# A minibinder against the RR06 response regulatory domain

A methionine flanked by glutamates marks this site on the response regulatory domain of RR06, from Streptococcus pneumoniae serotype 2. The binder is a helical miniprotein of 91 residues. All structures and changes in binding described here come from computation, and none from experiment.

Target: NILVADDEEMIREGIAAFLTEEGYHVIMAKDGQEVLEKFQDLPIHLMVLDLMMPRKSGFEVLKEINQKHDIPVIVLSALGDETTQSQVFDLYADDHVTKPFSLVLLVKRIKALI

Starting binder: SSEAVIRIAIELLEKFIKKLPELVDKLMTFLNMAIGGMGLEEKIFILEKVIDFIKKLIEETDDPSRKKSLEELLKKVEDKLKEVEEEKANN

Co-folded model of the target and the binder:
């Protein structure tokens, strides 16, 4: 099970649809509370988290998940925000993908981690 | 596959058409992510099919606000197609 967490409904659904076409079982979460609920209810094997669109709470969720769970996390980031934030992502995420990126690259990163 | 990307783009357009004024840039972001890393010929094929579908929606849409938003999206996708076509011509 792959969890896709993004507060942007269209982007979240588009990524989930693409990963489903690649053969993965995808679970969606719209905010940090849903992420925590899904981790309680379901076995999550990898999380894709888009932090560049979310508010500051995305960082707090990432920290909490890393403290309580040992699963791969891929963080999606936009170009131009990397310089200040990349060290935090490296400490808390197993991989990050910067824009411009492709969903093909995302699938390759998922395969490498699971 | 290019067919999967086209299908997903169409499904997103159909699902979110009522919210399009807010979501034009988000759909472009998704489209750019979905075609990223593909060959230029494949990108052109996908963009042309998406353009064809957007034009169909414009013809079917009576709501002036949605029609305007679809025309904005059409322009953005057409601009991307021109960009990719220029990249191919320079190779």
């Amino acid at each position: 099970n792959i969890l896709v967490a993004d507060d942007e409904e269209m982007i979240r659904e588009g990524i989930a649809a693409f990963l489903t076409e690649e053969g993965y079982h995808v679970i969606m979460a719209k905010d940090g509370q849903e992420v925590l609920e899904k981790f309680q209810d379901l076995p999550i094997h990898l999380m894709v988290l888009d932090l560049m669109m979310p508010r500051k709470s995305g960082f707090e969720v990432l920290k909490e998940i890393n403290q309580k769970h040992d699963i791969p996390v891929i963080v999606l980031s936009a170009l131009g925000d990397e310089t200040t934030q990349s060290q935090v992502f490296d400490l808390y995420a197993d991989d990050h993908v910067t824009k411009p990126f492709s969903l093909v690259l995302l699938v390759k990163r998922i395969k490498a981690l699971i | 596959s290019s067919e999967a990307v086209i299908r997903i783009a169409i499904e997103l357009l159909e699902k979110f058409i009522k919210k399009l004024p807010e979501l034009v840039d988000k759909l472009m972001t998704f489209l750019n992510m979905a075609i990223g890393g593909m060959g230029l010929e494949e990108k052109i094929f996908i963009l042309e099919k998406v353009i064809d579908f957007i034009k169909k929606l414009i013809e079917e849409t009576d709501d002036p606000s949605r029609k305007k938003s679809l025309e904005e999206l059409l322009k953005k996708v057409e601009d991307k197609l021109k960009e990719v076509e220029e990249e191919k011509a320079n190779n």

Binder helix 1 runs along the target helix bearing Met10, Gly14 and Phe18, while helix 2 reaches across to the target's Phe101 and Leu103. Each trial makes replacements in the binder and is compared with the best design so far, which changes only when a variant improves on it.

## Charged positions and their neighbours

Trial 1 combines Arg7→His and Lys15→His in helix 1, where Arg7 forms a salt bridge with target Glu21 and Lys15 lies against target Glu13 and pairs with its charge. The result is a large predicted loss, with no reliable placement of the binder. Histidine is shorter and mostly neutral, so it probably sustains neither salt bridge.

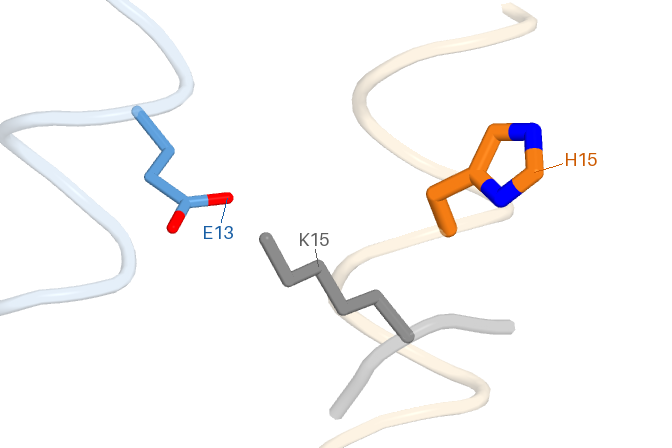
Lys15→His near target Glu13, overlaid on the earlier pose, with the old side chain gray, the new one orange and target residues blue. Here and below, any dashes link polar atoms that lie close in one sampled model; some don't hold up in repeat predictions, and the text doesn't count them.

Trial 2 makes Lys15→Arg, at the partner of target Glu13, and Phe16→Leu, removing a ring that rests on target Glu9, Met10 and Glu13. The pair is predicted to destabilize the complex, and the binding mode becomes uncertain. Arginine keeps the charge, so its different shape or leucine's smaller surface may be responsible.

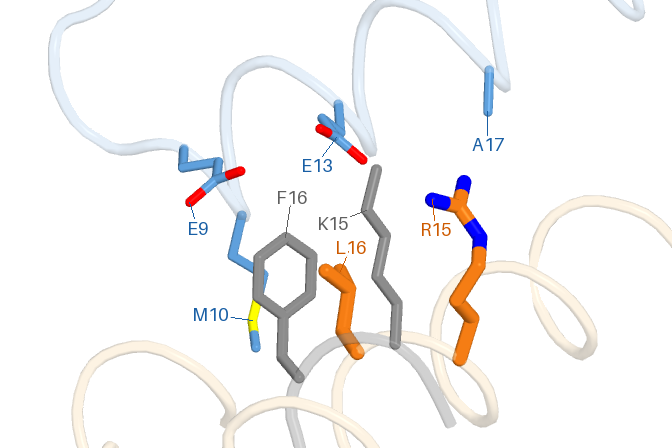
Phe16→Leu and Lys15→Arg, overlaid on the earlier pose, with target Glu9, Met10, Glu13 and Ala17.

In trial 3, Glu59→Lys reverses a charge in helix 3 that has no lasting contact with the target. Predicted binding is essentially unchanged, and the replacement is not kept. The lysine finds no partner either, suggesting that positive charge does little this far from the target's glutamates.

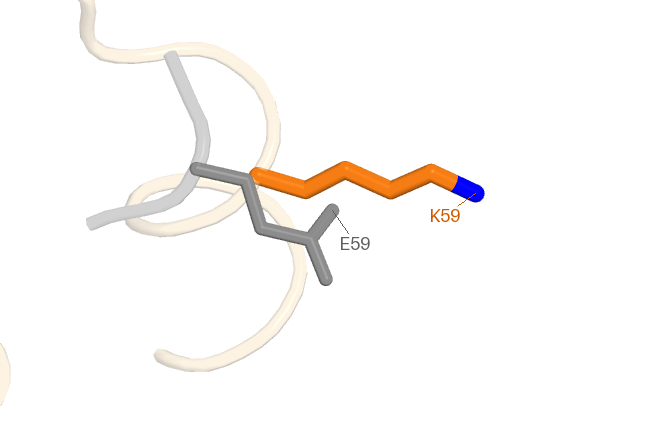
Glu59→Lys, with no target residue near enough to show.

## The contact faces of helices 1 and 2

Trial 4 pairs Lys26→Ala with Met33→Ala in helix 2. Lys26 touches target Glu8 and Met10, forming a salt bridge with the former; Met33 sits on target Ile11 and Phe101 and makes a backbone hydrogen bond with Leu103. A large predicted loss follows, and no dependable pose emerges. Alanine can still make backbone bonds, so lost side-chain packing or charge is the likelier cause.

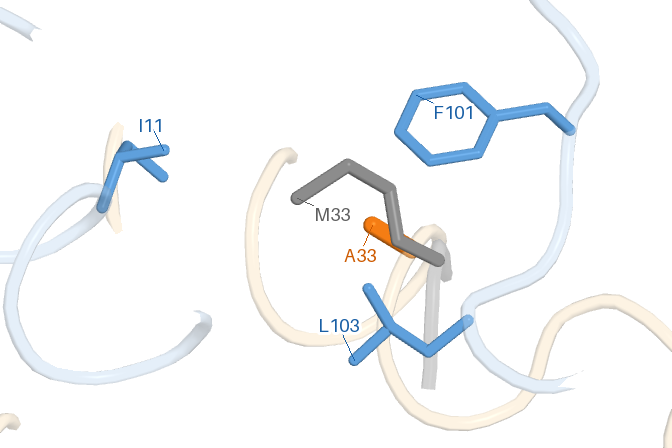
Met33→Ala, overlaid on the earlier pose, with target Ile11, Phe101 and Leu103.

Trial 5 applies Lys15→Asn and Phe16→Tyr to the lysine paired with target Glu13 and the ring covering target Glu9, Met10 and Glu13. Together they are predicted to destabilize the complex strongly, leaving the new contacts unresolved. Asparagine lacks lysine's reach and charge, and tyrosine's hydroxyl may fit poorly, but their effects cannot be separated.

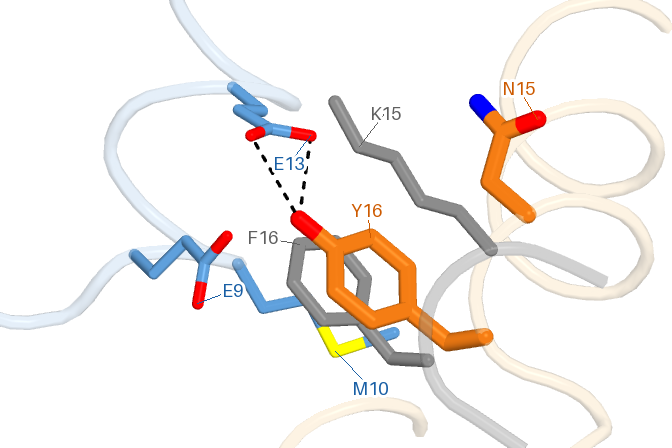
Phe16→Tyr and Lys15→Asn beside target Glu9, Met10 and Glu13.

Trial 6 introduces Lys26→Ile and Phe30→Ile. Lys26 meets target Glu8 and Met10, and Phe30 lies over target Gly14 and Leu103. The predicted loss is large, and the binder has no well-defined position. Glycine leaves room on a helix surface that a broad ring can fill, and isoleucine may fill it less well; the charge facing Glu8 is also gone.

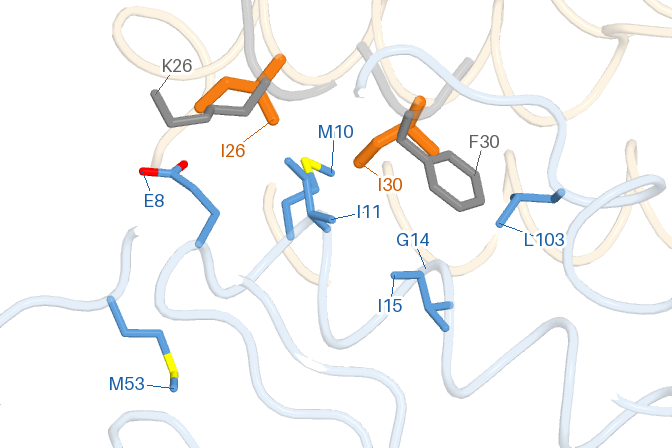
Lys26→Ile and Phe30→Ile among target Glu8, Met10, Ile11, Gly14, Ile15, Met53 and Leu103.

## Along the target helix and at its edges

Trial 7 tests Arg7→Ser alone, at the salt bridge to target Glu21. It is predicted to destabilize the complex, and the pose is no longer certain. Serine is short and uncharged, like histidine at neutral pH, so this ion pair probably helps hold the starting design in place.

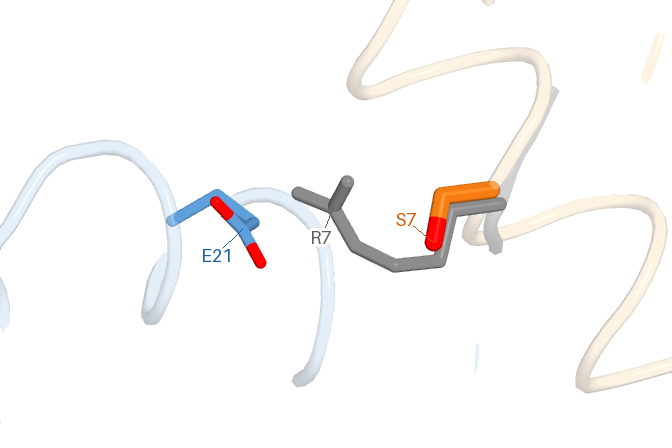
Arg7→Ser opposite target Glu21.

Trial 8 makes Met38→Phe in the loop after helix 2, where the methionine has no consistent target contact. There is no appreciable predicted gain or loss, so methionine stays. The ring only grazes target Val104, apparently burying too little surface to matter.

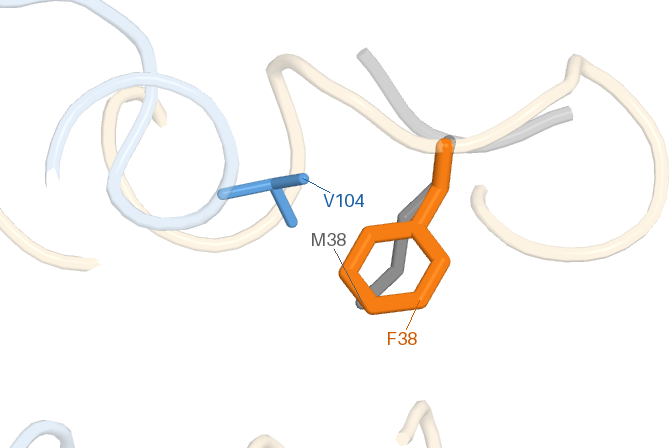
Met38→Phe near target Val104.

In trial 9, Leu12→Gln replaces a helix 1 residue nestled against target Met10, Glu13 and Gly14. This single replacement brings a large predicted loss and no trustworthy pose. The likely reason is that a polar amide is costly to bury where leucine supplies close, nonpolar packing.

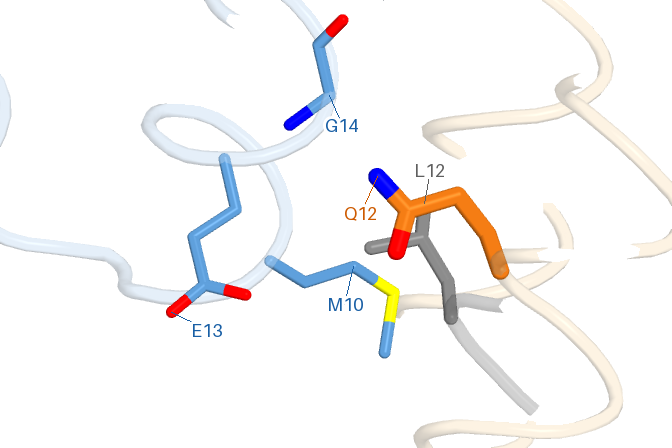
Leu12→Gln with target Met10, Glu13 and Gly14.

Trial 10 combines Ala4→Gly and Ile8→Val near the start of helix 1, where Ala4 touches target Glu21 and Ile8 rests on target Ala17 and Phe18. The outcome is a predicted loss, with the binder's placement in doubt. Each side chain gives up a carbon, which may loosen the packing in this design.

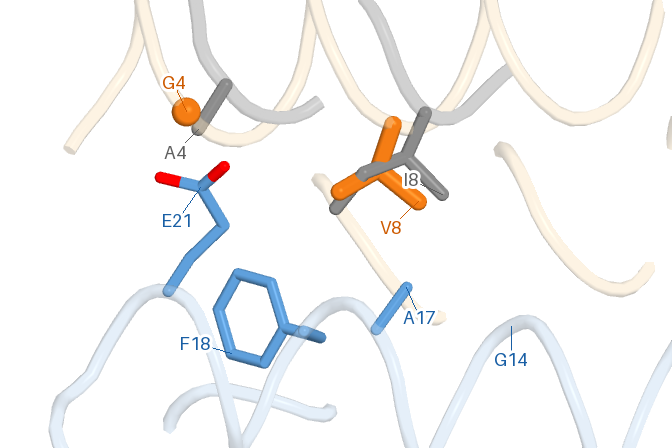
Ile8→Val and Ala4→Gly with target Gly14, Ala17, Phe18 and Glu21.

Trial 11 joins Arg7→Asn, at the partner of target Glu21, with Phe16→Lys, at the ring on target Glu9, Met10 and Glu13. The variant is predicted to destabilize the complex severely, and its contacts cannot be assigned. Position 7 again loses its charge, and a lysine at 16, though near glutamates, is probably a poor cover for Met10.

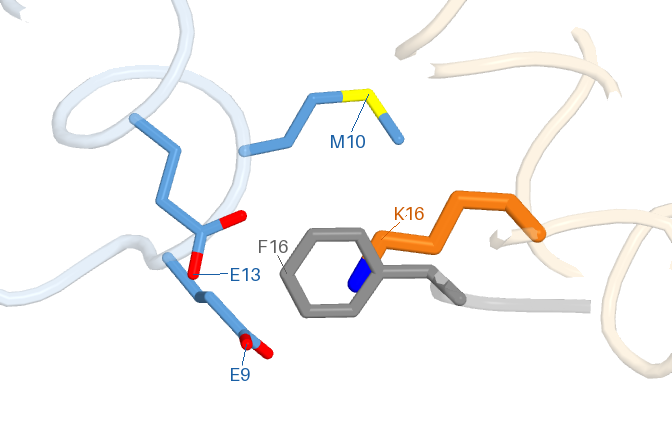
Phe16→Lys facing target Glu9, Met10 and Glu13.

Trial 12 makes Leu23→Met, at a loop residue touching target Met10, and Phe30→Tyr, at the ring over target Gly14 and Leu103. This gives a predicted loss and an unsettled pose. The hydroxyl may be hard to accommodate on that largely nonpolar surface, though the more flexible methionine could also contribute.

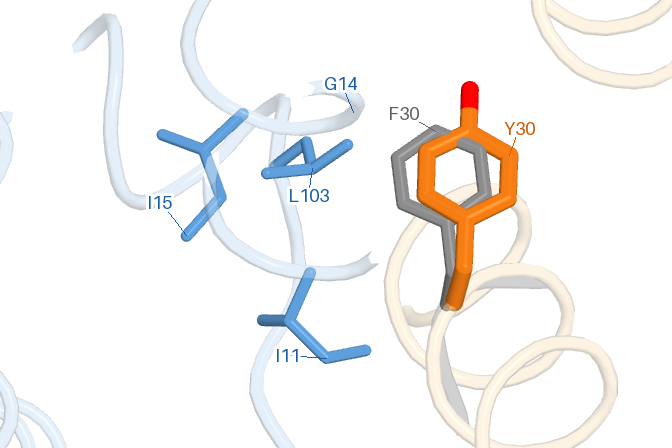
Phe30→Tyr with target Ile11, Gly14, Ile15 and Leu103.

## Both ends of helix 1 and the adjoining loop

Trial 13 places Leu20→Phe in the loop after helix 1, where leucine makes no persistent contact with the target. The predicted gain is large, and this becomes the best design so far. Phe20 lies against target Glu9 and Met10, probably because the larger ring reaches surface that leucine cannot. Helix 1 also seems to shift: binder Leu12 trades target Met10, Glu13 and Gly14 for Ala17 and Phe18, and binder Ile8 picks up target Glu21.

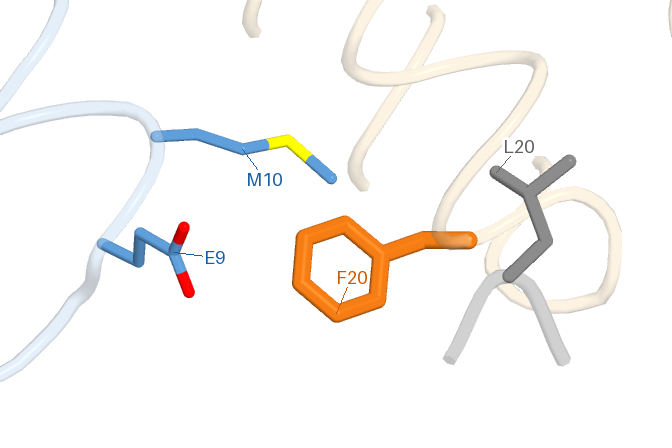
Leu20→Phe with target Glu9 and Met10.

Trial 14 adds Ala4→Gly and Ile8→Thr to the Phe20 design, in which Ala4 touches target Glu21 and Ile8 meets target Ala17, Phe18 and Glu21. The pair is predicted to stabilize the complex, and both are carried forward. Gly4 only brushes Glu21, while Thr8 keeps Ala17 and Phe18. The contacts do not explain the gain, though smaller residues might suit the shifted helix. Trial 10 also contains Gly4 but differs at both positions 8 and 20, so neither replacement can be credited alone.

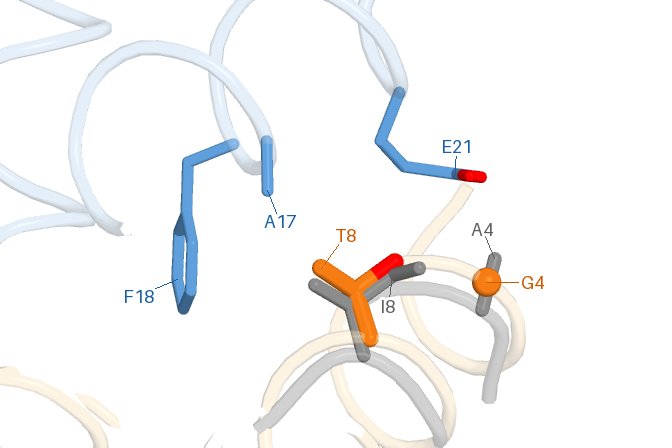
Ile8→Thr and Ala4→Gly with target Ala17, Phe18 and Glu21.

Trial 15 makes Phe16→Tyr and Ala34→Glu. Phe16 now rests on target Met10 and Glu13, and Ala34, in helix 2, lightly touches target Phe18 and Leu103. A large predicted loss results, without a credible pose. Glutamate would push a charge toward nonpolar side chains, and the tyrosine hydroxyl is again a possible cause.

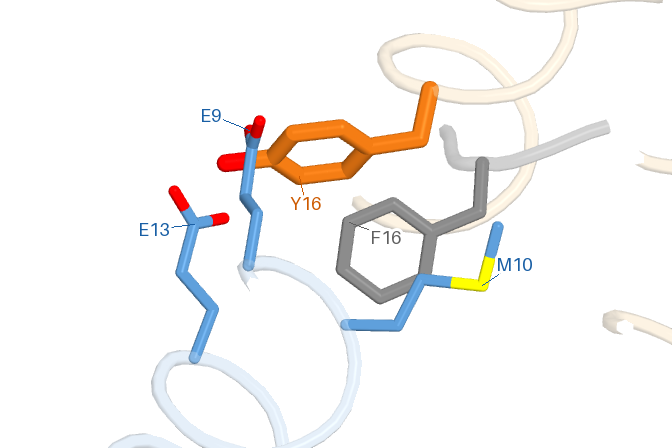
Phe16→Tyr, overlaid on the earlier pose, with target Glu9, Met10 and Glu13.

Trial 16 combines Val5→Ala, at a helix 1 contact with target Phe18, and Leu23→Glu, at a loop residue that now only skims target Met10. Predicted binding stays about level, and neither is kept. Ala5 grazes target Phe18 and Glu21, and Glu23 has no stable contact. Binder Leu12 regains target Gly14, while binder Lys26 loses its salt bridge with target Glu8. These changes may offset each other, or each may matter little.

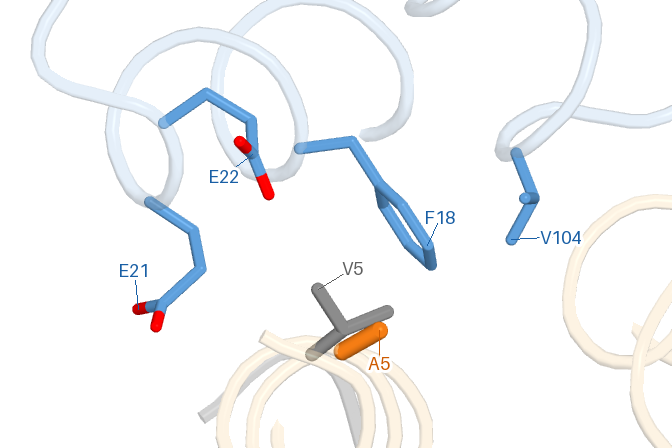
Val5→Ala near target Phe18, Glu21, Glu22 and Val104.

## The whole interface

The best design overall comes from trial 14 and carries Ala4→Gly, Ile8→Thr and Leu20→Phe. It shows a large predicted gain over the start, and its interface is modelled with confidence.

Final binder: SSEGVIRTAIELLEKFIKKFPELVDKLMTFLNMAIGGMGLEEKIFILEKVIDFIKKLIEETDDPSRKKSLEELLKKVEDKLKEVEEEKANN

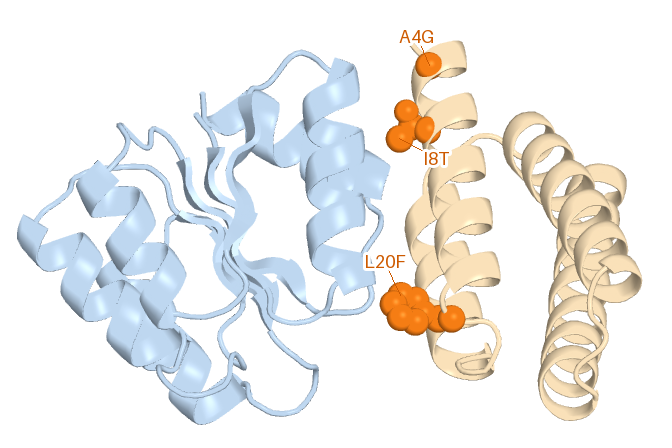
The final complex, with the target pale blue, the binder pale orange and side chains that differ from the start as orange spheres.

The predictions favor a nonpolar cover for target Met10, supplied by binder Phe16, Phe20, Leu27 and Phe30, with Phe20 giving the clearest gain. They also favor leucine at binder position 12, which ends up beside Thr8 on target Ala17 and Phe18. Binder Met33 spans target Ile11, Pro100 and Phe101, and backbone hydrogen bonds from binder Met33 and Gly36 reach target Leu103 and Ser102.

Around this core, the modelled complex uses long, positive side chains: binder Lys15, Lys19 and Lys26 pair with target Glu13, Glu9 and Glu8. Binder Arg7 matters in the starting pose, although its salt bridge is absent from the final one. Small residues at 4 and 8 are favored only as Gly4 with Thr8 in the Phe20 design.

The predictions argue against a polar residue at 12 and against giving up the salt bridges of helix 1. Every variant that alters Lys15, Phe16, Lys26, Phe30, Met33 or Ala34 also shows a predicted loss, even with tyrosine for phenylalanine, but these replacements all come in pairs, so the evidence for each position is less certain.